How does an antibody grip a surface crowded with negative charge? This site on a DUF6968 domain-containing protein from Pseudoalteromonas mixes acidic loops with aromatic and aliphatic side chains, and burying a carboxylate costs energy unless something replaces its water. All structures and binding outcomes here are computed, not measured.

The target sequence: MNELAPISNIFSTLIASREFELFNCTGTEKVTVEIGTPVNDVETVSGYDWRCPIKIIIGSKIINDRACGVDSFQALSIAMNQLIKLRLETIAQEKEATIRLYSEEYDFEL

The starting antibody Fv: VH: EVQLVESGGGLVQPGGSLRLSCAASEFTIKLYSLSWVRQAPGKGLEWVSVIKGDGDTEYADSVKGRFTISRDSSKNTLYLQMNSLRAEDTAVYYCARRILWKKLRYWGQGTLVTVSS VL: DIQMTQPPSPLFASVGDRVTITCRASQSISSYLAWYQQKPGKAPKLLIYKANILQSGVPSRFSGSGSETEFTLTISSLQPDDFATYYCQQGYTDTLTFGQGTKVEIK

Here is the predicted structure of the unmutated complex.
Amino acid sequence: MNELAPISNIFSTLIASREFELFNCTGTEKVTVEIGTPVNDVETVSGYDWRCPIKIIIGSKIINDRACGVDSFQALSIAMNQLIKLRLETIAQEKEATIRLYSEEYDFEL
Amino acid sequence: EVQLVESGGGLVQPGGSLRLSCAASEFTIKLYSLSWVRQAPGKGLEWVSVIKGDGDTEYADSVKGRFTISRDSSKNTLYLQMNSLRAEDTAVYYCARRILWKKLRYWGQGTLVTVSS
Amino acid sequence: DIQMTQPPSPLFASVGDRVTITCRASQSISSYLAWYQQKPGKAPKLLIYKANILQSGVPSRFSGSGSETEFTLTISSLQPDDFATYYCQQGYTDTLTFGQGTKVEIK
């Protein structure tokens, strides 16, 4: 019984952080997104792939997630350019909020 | 796809009034920063006004006291009420959405206002 | 208000030329500078924001540089689609201001 191990969401060493705001009719709520060091622990049939963990902090709620790639560069790139956007947009939609950076609307450019 | 559509332009005499509308689609204008920018025929762009996400407003000195920016969330529409119109207010009026770094990423097609006797 | 100055228009160029357009602010605006392209009868199109960052979907032949008071838009190899008027805009304050525009015309 050698099923592949589940992909971990365990956060690694912090390498980058950004604080966003969720702005709606009730006010402003801070959301912190953290990126951790890519980890080579994603089991495959032929070896190991990489994951880039992220952490999203909203008040007392913490969401751990990860992007995967064939190398650490790809995992990091997917986390930064795709996963964070997807998760923040989902959270903003649920809260009927806009995502702001430095108190201005953020459009996920740079 | 974000869309902004201006309307309400036309011919008006000096001293008259006109209200421009900017209908938004594919996004809810509530909580966003929206601007009016105008362009006189053959001339450059001139910023007119902004209503920010929190409802705060700013105006160019040339229109302050005469123009009022507002929005109606139930109609998803931005307005520019223009009073005491002058010949120099003749322009195409654009609405635009202001985003981080105060860039104007999304623009409408414009509506022409002509102030002439 | 912060005054934005662009050189006298028009600027004549041929397809394939390297074109530079300058913009000067009356005071420091750090890097809060955007560039727009406008063709007759059309709304302006955002090209560059934060002085040197290319808006997504804009061809890579466009680039921006500068900070504080002096800024440059560069078109590395002018294409037929690039004959248009270019405006700079400061975003340092809520009271945005534009340069008067630089029209790029066929030589």

Numbering is sequential along each chain. Antibody residues carry VH or VL, and all others belong to the target. Each variant is built on the running best, initially the starting design, and compared with it.

## VH 98 and VL 49

VH Arg98 forms a salt bridge with Glu104, while VL Tyr49 touches Glu109 and hydrogen-bonds to the Leu110 backbone. What happens with VH p.Arg98Asp and VL p.Tyr49Thr?

Predicted affinity falls sharply, and no reliable pose emerges. Aspartate may repel Glu104, though either mutation could be responsible.

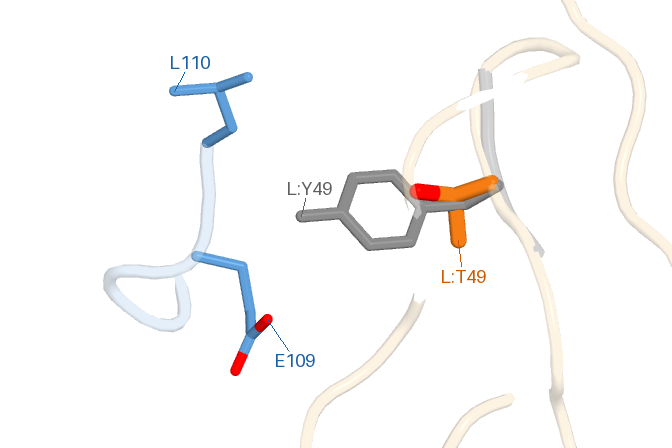
VL p.Tyr49Thr is overlaid on the earlier pose near Glu109 and Leu110, with the old side chain gray, the new one orange and the target blue. Only one of the repeated predictions is pictured each time, with dashes for its possible hydrogen bonds; the text counts only contacts that most of the models share.

## VH 32

VH Tyr32, in CDR-H1, rests against Thr98 and Glu105. How does VH p.Tyr32Arg fare?

It outperforms in silico and becomes the running best. Arginine keeps both contacts and adds a salt bridge to Glu105, probably because its long stem can pack while its tip pairs with the acid.

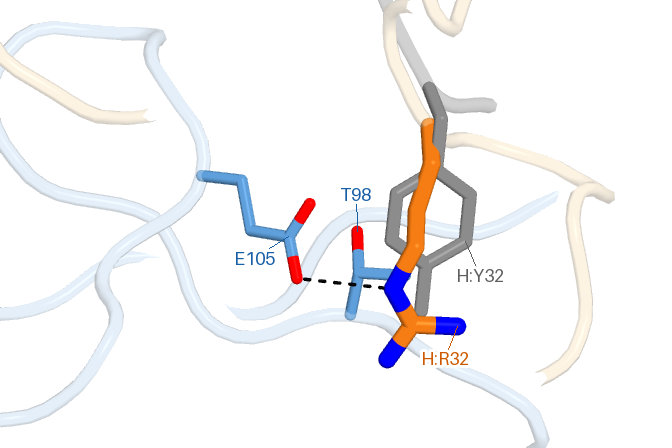
VH p.Tyr32Arg is shown with Thr98 and Glu105.

## VL 49

The framework residue VL Tyr49 still hydrogen-bonds to the Leu110 backbone. What does VL p.Tyr49His do?

The predicted effect is neutral, so tyrosine stays. Histidine loses the bond and only grazes Glu109, suggesting that the bond contributes little.

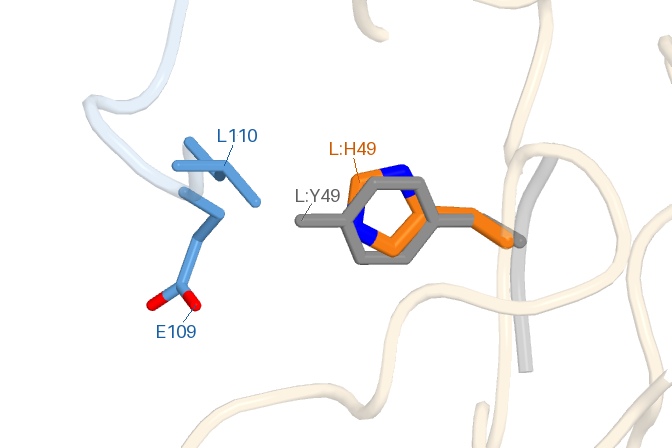
VL p.Tyr49His is shown with Glu109 and Leu110.

## VH 31 and 100

VH Leu31 touches Phe23 and Asn24. VH Leu100, in CDR-H3, lies against Leu101, Tyr102, Glu104 and Tyr106, with a backbone-to-backbone hydrogen bond to Glu105. What follows from VH p.Leu31Tyr with VH p.Leu100Ile?

Predicted affinity is essentially unchanged, and the pair is set aside. Tyrosine adds Cys25 and Thr98 contacts and bonds to the Cys25 backbone, while isoleucine loses Tyr102. Gain and loss may cancel.

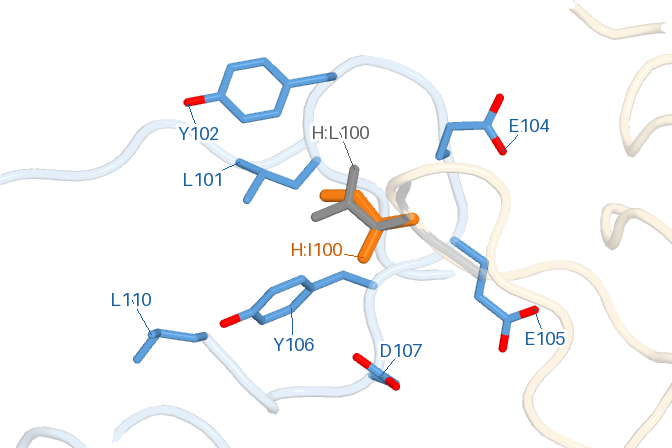
VH p.Leu100Ile is shown with Leu101, Tyr102, Glu104, Glu105 and Tyr106.

## VH 31, 99 and 100

VH Ile99 lies against Glu105 and Asp107. What if VH p.Ile99Met joins VH p.Leu31Tyr and VH p.Leu100Ile?

The modelled interface improves, and all three are carried forward. Methionine, the only difference from the previous variant, touches the same residues as isoleucine. Its flexibility may let neighbours settle: the VH Tyr31 backbone now bonds to Thr98, and VH Asp54 reaches Phe23.

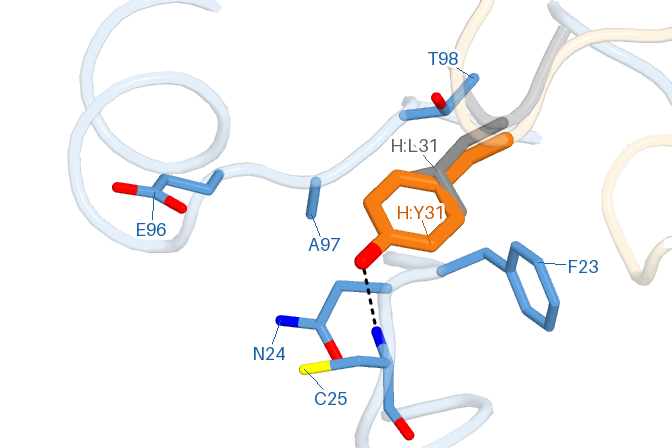
VH p.Leu31Tyr is shown with Phe23, Asn24, Cys25 and Thr98.

## VH 31

VH Tyr31 covers Phe23, Asn24, Cys25 and Thr98 and hydrogen-bonds to the Cys25 backbone. Does removing its hydroxyl with VH p.Tyr31Phe matter?

The variant performs comparably in silico, and tyrosine remains. Phenylalanine loses the Cys25 bond but keeps the packing and the backbone bond to Thr98, so the hydroxyl appears dispensable.

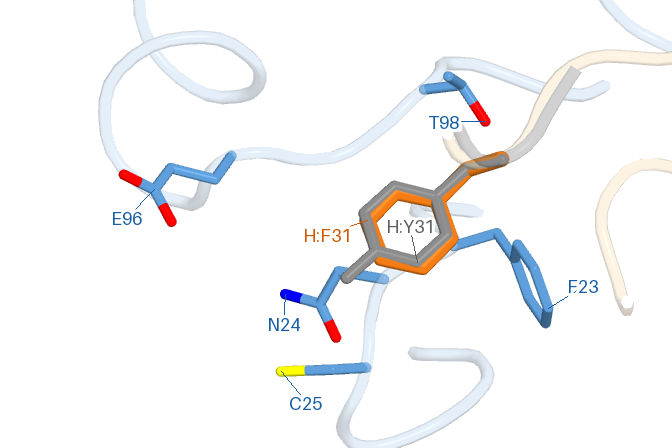
VH p.Tyr31Phe is shown with Phe23, Asn24, Cys25 and Thr98.

## VH 31, 97 and 105

Alongside the VH Tyr31 contacts, VH Arg97 pairs with Glu105, and VH Arg105 with Asp107 and Glu109. How do VH p.Tyr31Thr, VH p.Arg97Asn and VH p.Arg105Asn fare together?

The predicted effect is strongly negative. Threonine bonds to Thr98 but leaves Cys25, and neither asparagine holds an acid. Lost charge pairing is a plausible cause, although the smaller residue at VH 31 may contribute.

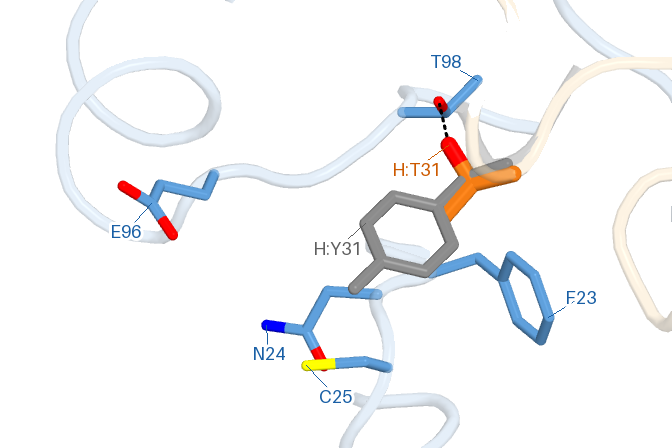
VH p.Tyr31Thr is shown with Phe23, Asn24, Cys25 and Thr98.

## VH 101 and VL 49

VH Trp101 leans on Tyr102, and VL Tyr49 now only skims Glu109 and Leu110. What comes of VH p.Trp101Phe with VL p.Tyr49Phe?

Predicted affinity rises, making this the running best. VH Phe101 touches both Tyr102 and Leu110, and VL Phe49 settles against Glu109. Compact nonpolar rings may fit this end of the site better, but their separate contributions are unknown.

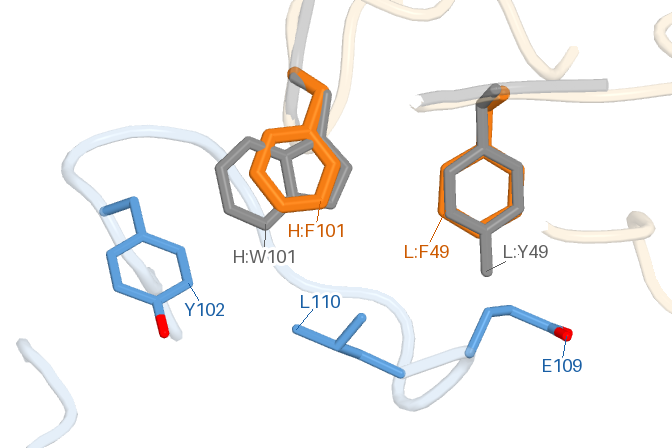
VH p.Trp101Phe and VL p.Tyr49Phe are shown with Tyr102, Glu109 and Leu110.

## VH 32 and 103, VL 53

VH Arg32 pairs with Glu105, VH Lys103 pairs with Asp107, and VL Ile53 brushes Glu109 and Leu110. What results from VH p.Arg32Leu, VH p.Lys103Tyr and VL p.Ile53Phe?

The variant underperforms severely in silico and has no dependable pose. Removing positive partners from the acids is a likely reason, though added bulk could also interfere.

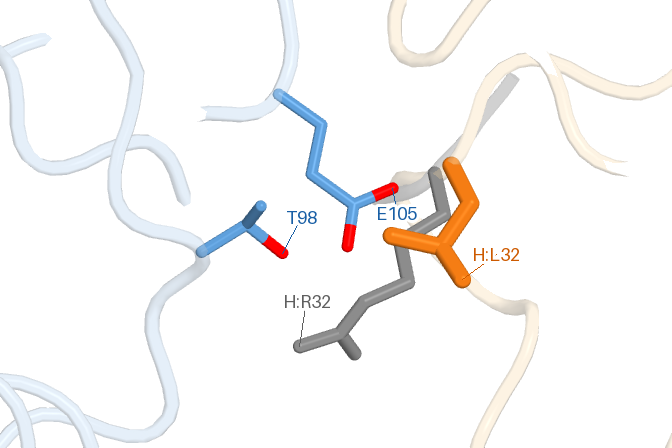
VH p.Arg32Leu is shown with Thr98 and Glu105.

## VH 53 and 101, VL 56

VH Gly53 grazes Phe23, VH Phe101 touches Tyr102 and Leu110, and VL Ser56 hydrogen-bonds to Glu109. What about VH p.Gly53Pro, VH p.Phe101Leu and VL p.Ser56Thr?

The modelled interface deteriorates greatly. Proline and leucine make no lasting contact, and threonine hardly reaches Glu109. Leucine may be too short and proline may distort CDR-H2, but neither is tested alone.

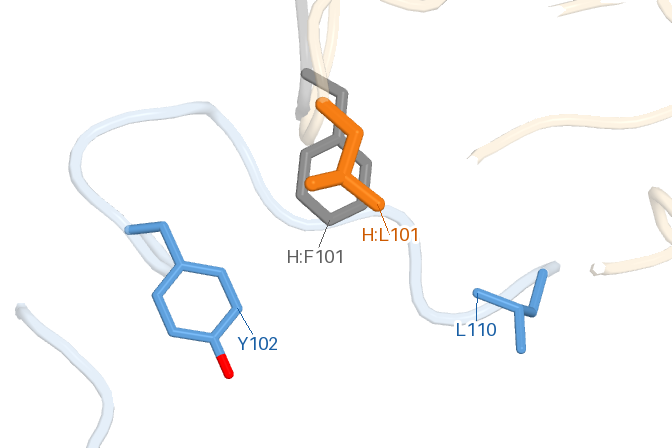
VH p.Phe101Leu is shown with Tyr102 and Leu110.

## VH 98

VH Arg98 still forms its salt bridge with Glu104. How does VH p.Arg98Asn alone compare?

Predicted affinity falls. Asparagine merely brushes Glu105, and although the backbones of VH Phe101 and VH Lys102 gain bonds to Glu104, these apparently cannot replace the charge pair.

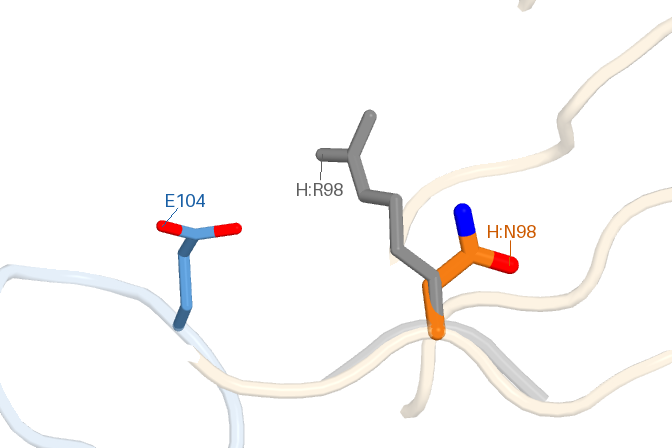
VH p.Arg98Asn is shown with Glu104.

## VH 32, 101 and 102

VH Arg32 pairs with Glu105, VH Phe101 touches Tyr102 and Leu110, and VH Lys102 pairs with Glu104. Where do VH p.Arg32Tyr, VH p.Phe101His and VH p.Lys102Arg lead?

They lead to a steep drop in predicted affinity, with no trustworthy pose. Restoring tyrosine undoes an earlier gain, and polar histidine may suit Leu110 poorly. The longer arginine's role is unresolved.

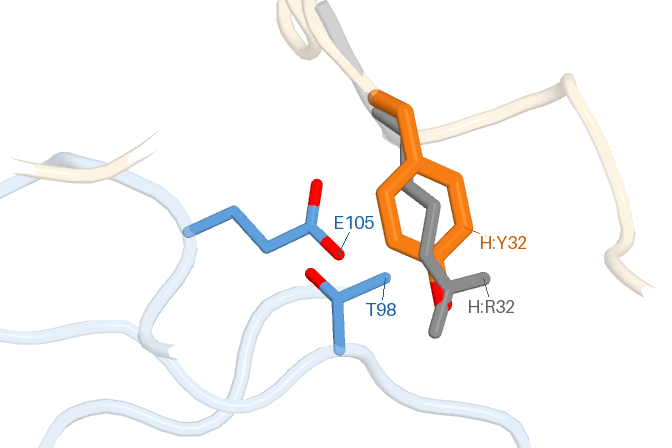
VH p.Arg32Tyr is shown with Thr98 and Glu105.

## VH 99 and 103

VH Met99 lies against Glu105 and Asp107, and VH Lys103 pairs with Asp107. What is the effect of VH p.Met99Lys with VH p.Lys103His?

The predicted effect is heavily negative. Lysine takes over Asp107 and reaches Glu109 and Leu110, while histidine only skims Leu110. The pose shifts, and VH Tyr31 loses Phe23, Asn24 and its Cys25 bond. Relocating the charge may pull the antibody out of register.

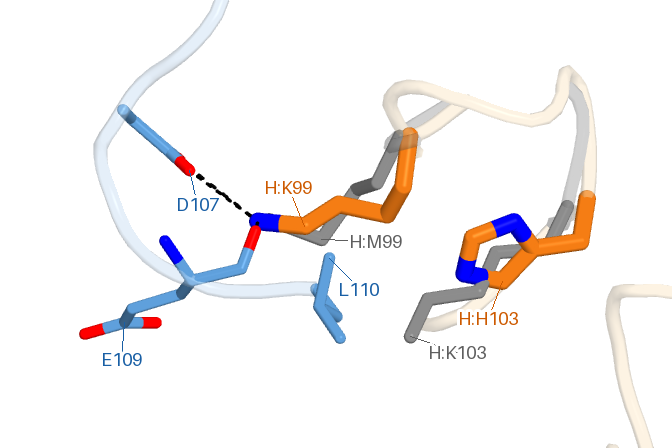
VH p.Met99Lys and VH p.Lys103His are shown with Asp107, Glu109 and Leu110, the old binder overlaid on the new pose.

## VH 31, 53 and 100

VH Tyr31 and, faintly, VH Gly53 meet the Phe23 region, while VH Ile100 touches Leu101, Tyr102 and Tyr106. How do VH p.Tyr31Glu, VH p.Gly53Asp and VH p.Ile100Val perform?

The variant underperforms in silico. Aspartate gains Phe23 and a salt bridge to the target's Arg100, but glutamate loses packing with Cys25 and Thr98, and valine loses Tyr102. Reduced packing and extra negative charge may outweigh the new bridge.

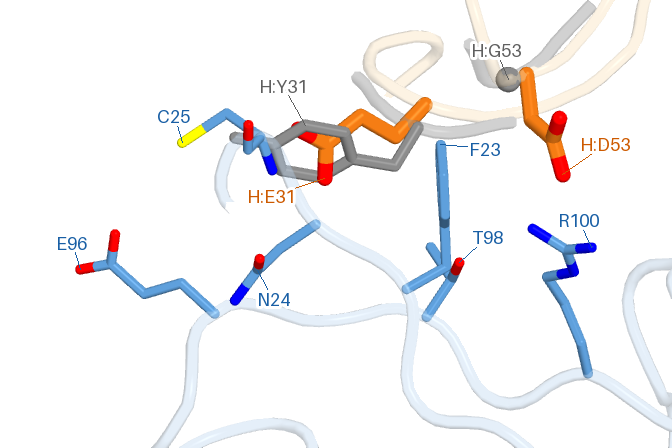
VH p.Tyr31Glu and VH p.Gly53Asp are shown with Phe23, Asn24, Cys25, Thr98 and the target's Arg100.

## VH 97

VH Arg97 shares Glu105 with VH Arg32. What does VH p.Arg97Leu change?

The modelled interface deteriorates. Leucine scarcely reaches Glu105, and VH Tyr31 and VH Arg105 lose packing elsewhere. VH Arg97 seems both to pair with the acid and to steady its neighbours.

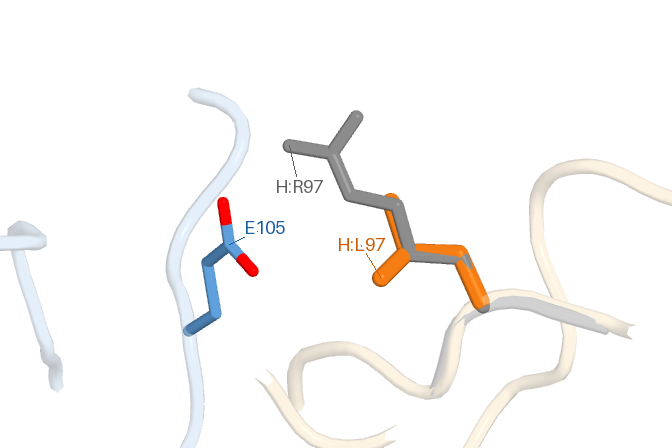
VH p.Arg97Leu is shown with Glu105.

## VH 105, VL 49 and 55

VH Arg105 bridges Asp107 and Glu109, VL Phe49 touches Glu109, and VL Gln55 hydrogen-bonds to it. What happens with VH p.Arg105Leu, VL p.Phe49Ser and VL p.Gln55Asn?

Predicted affinity falls. Leucine touches only Asp107, the shorter VL side chains lose contact, and VL Ser56 gives up a bond to Glu109. Dismantling the network around Glu109 probably explains the loss.

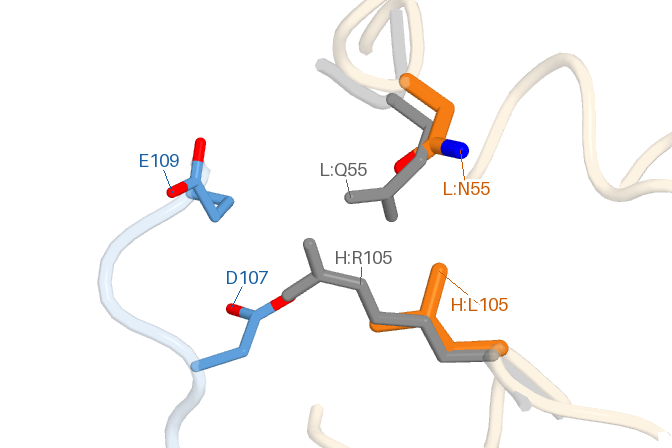
VH p.Arg105Leu and VL p.Gln55Asn are shown with Asp107 and Glu109.

## VH 99

VH Met99 lies along Glu105 and Asp107 without pairing with either charge. How does VH p.Met99Gly fare?

It underperforms by a wide margin in silico. Glycine only grazes Glu104 and Glu105, and distant contacts with Thr98 and Glu109 are lost. Removing the side chain probably leaves a gap and loosens CDR-H3.

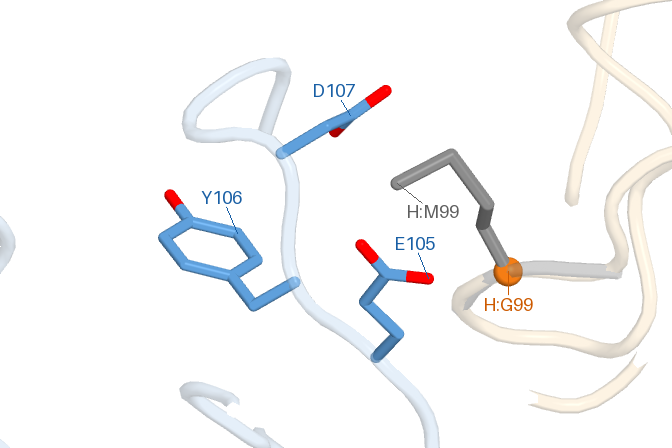
VH p.Met99Gly is shown with Glu105, Tyr106 and Asp107.

## VH 54 and VL 53

VH Asp54 touches Phe23, and VL Ile53 brushes Glu109 and Leu110. What do VH p.Asp54Tyr and VL p.Ile53Val bring?

The predicted effect is negative. Tyrosine adds packing and hydrogen bonds to the Asn24 and Gly27 backbones, and valine meets Leu110, yet VH Tyr31 and VH Arg105 lose packing. Gains at the rim may disturb the centre, though the contacts do not settle this.

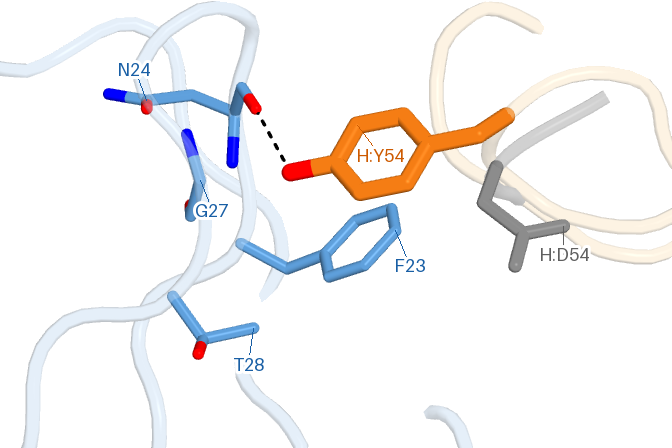
VH p.Asp54Tyr is shown with Phe23, Asn24 and Gly27.

## The resulting design

The best design carries VH p.Leu31Tyr, VH p.Tyr32Arg, VH p.Ile99Met, VH p.Leu100Ile, VH p.Trp101Phe and VL p.Tyr49Phe. It far outperforms the starting antibody in silico, with a confidently modelled interface.

Its sequence: VH: EVQLVESGGGLVQPGGSLRLSCAASEFTIKYRSLSWVRQAPGKGLEWVSVIKGDGDTEYADSVKGRFTISRDSSKNTLYLQMNSLRAEDTAVYYCARRMIFKKLRYWGQGTLVTVSS VL: DIQMTQPPSPLFASVGDRVTITCRASQSISSYLAWYQQKPGKAPKLLIFKANILQSGVPSRFSGSGSETEFTLTISSLQPDDFATYYCQQGYTDTLTFGQGTKVEIK

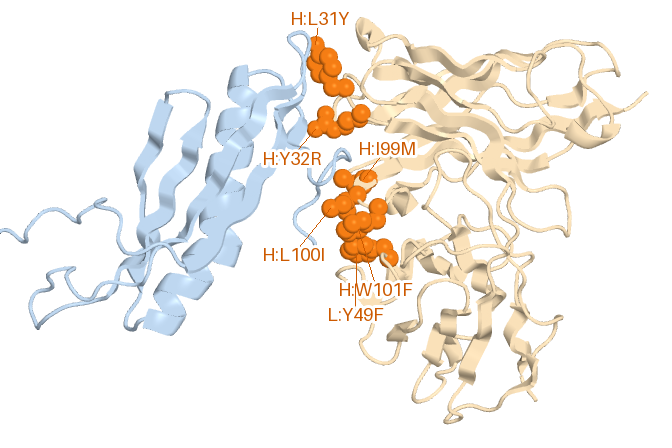
The whole complex shows the target in pale blue and the antibody in pale orange, with side chains that differ from the start as orange spheres.

What does this target want from a binder? The predictions favor well-placed positive charges: arginines at VH 32 and 97 for Glu105, and at VH 98 for Glu104, each supported by a single mutation. VH Lys102, VH Lys103 and VH Arg105 also pair with the acidic loop, although they were changed only in combinations.

Between these charges, the predictions favor nonpolar packing: methionine at VH 99, leucine or isoleucine at VH 100 with its backbone bond to Glu105, and phenylalanine at VH 101 together with VL 49. Either tyrosine or phenylalanine at VH 31 covers the Phe23 region, while VL Gln55 and VL Ser56 supply hydrogen bonds to Glu109.

They argue against removing the arginines, emptying VH 99, or stripping Glu109 of its partners. New salt bridges and rim contacts deserve caution when they come at the cost of packing already in place.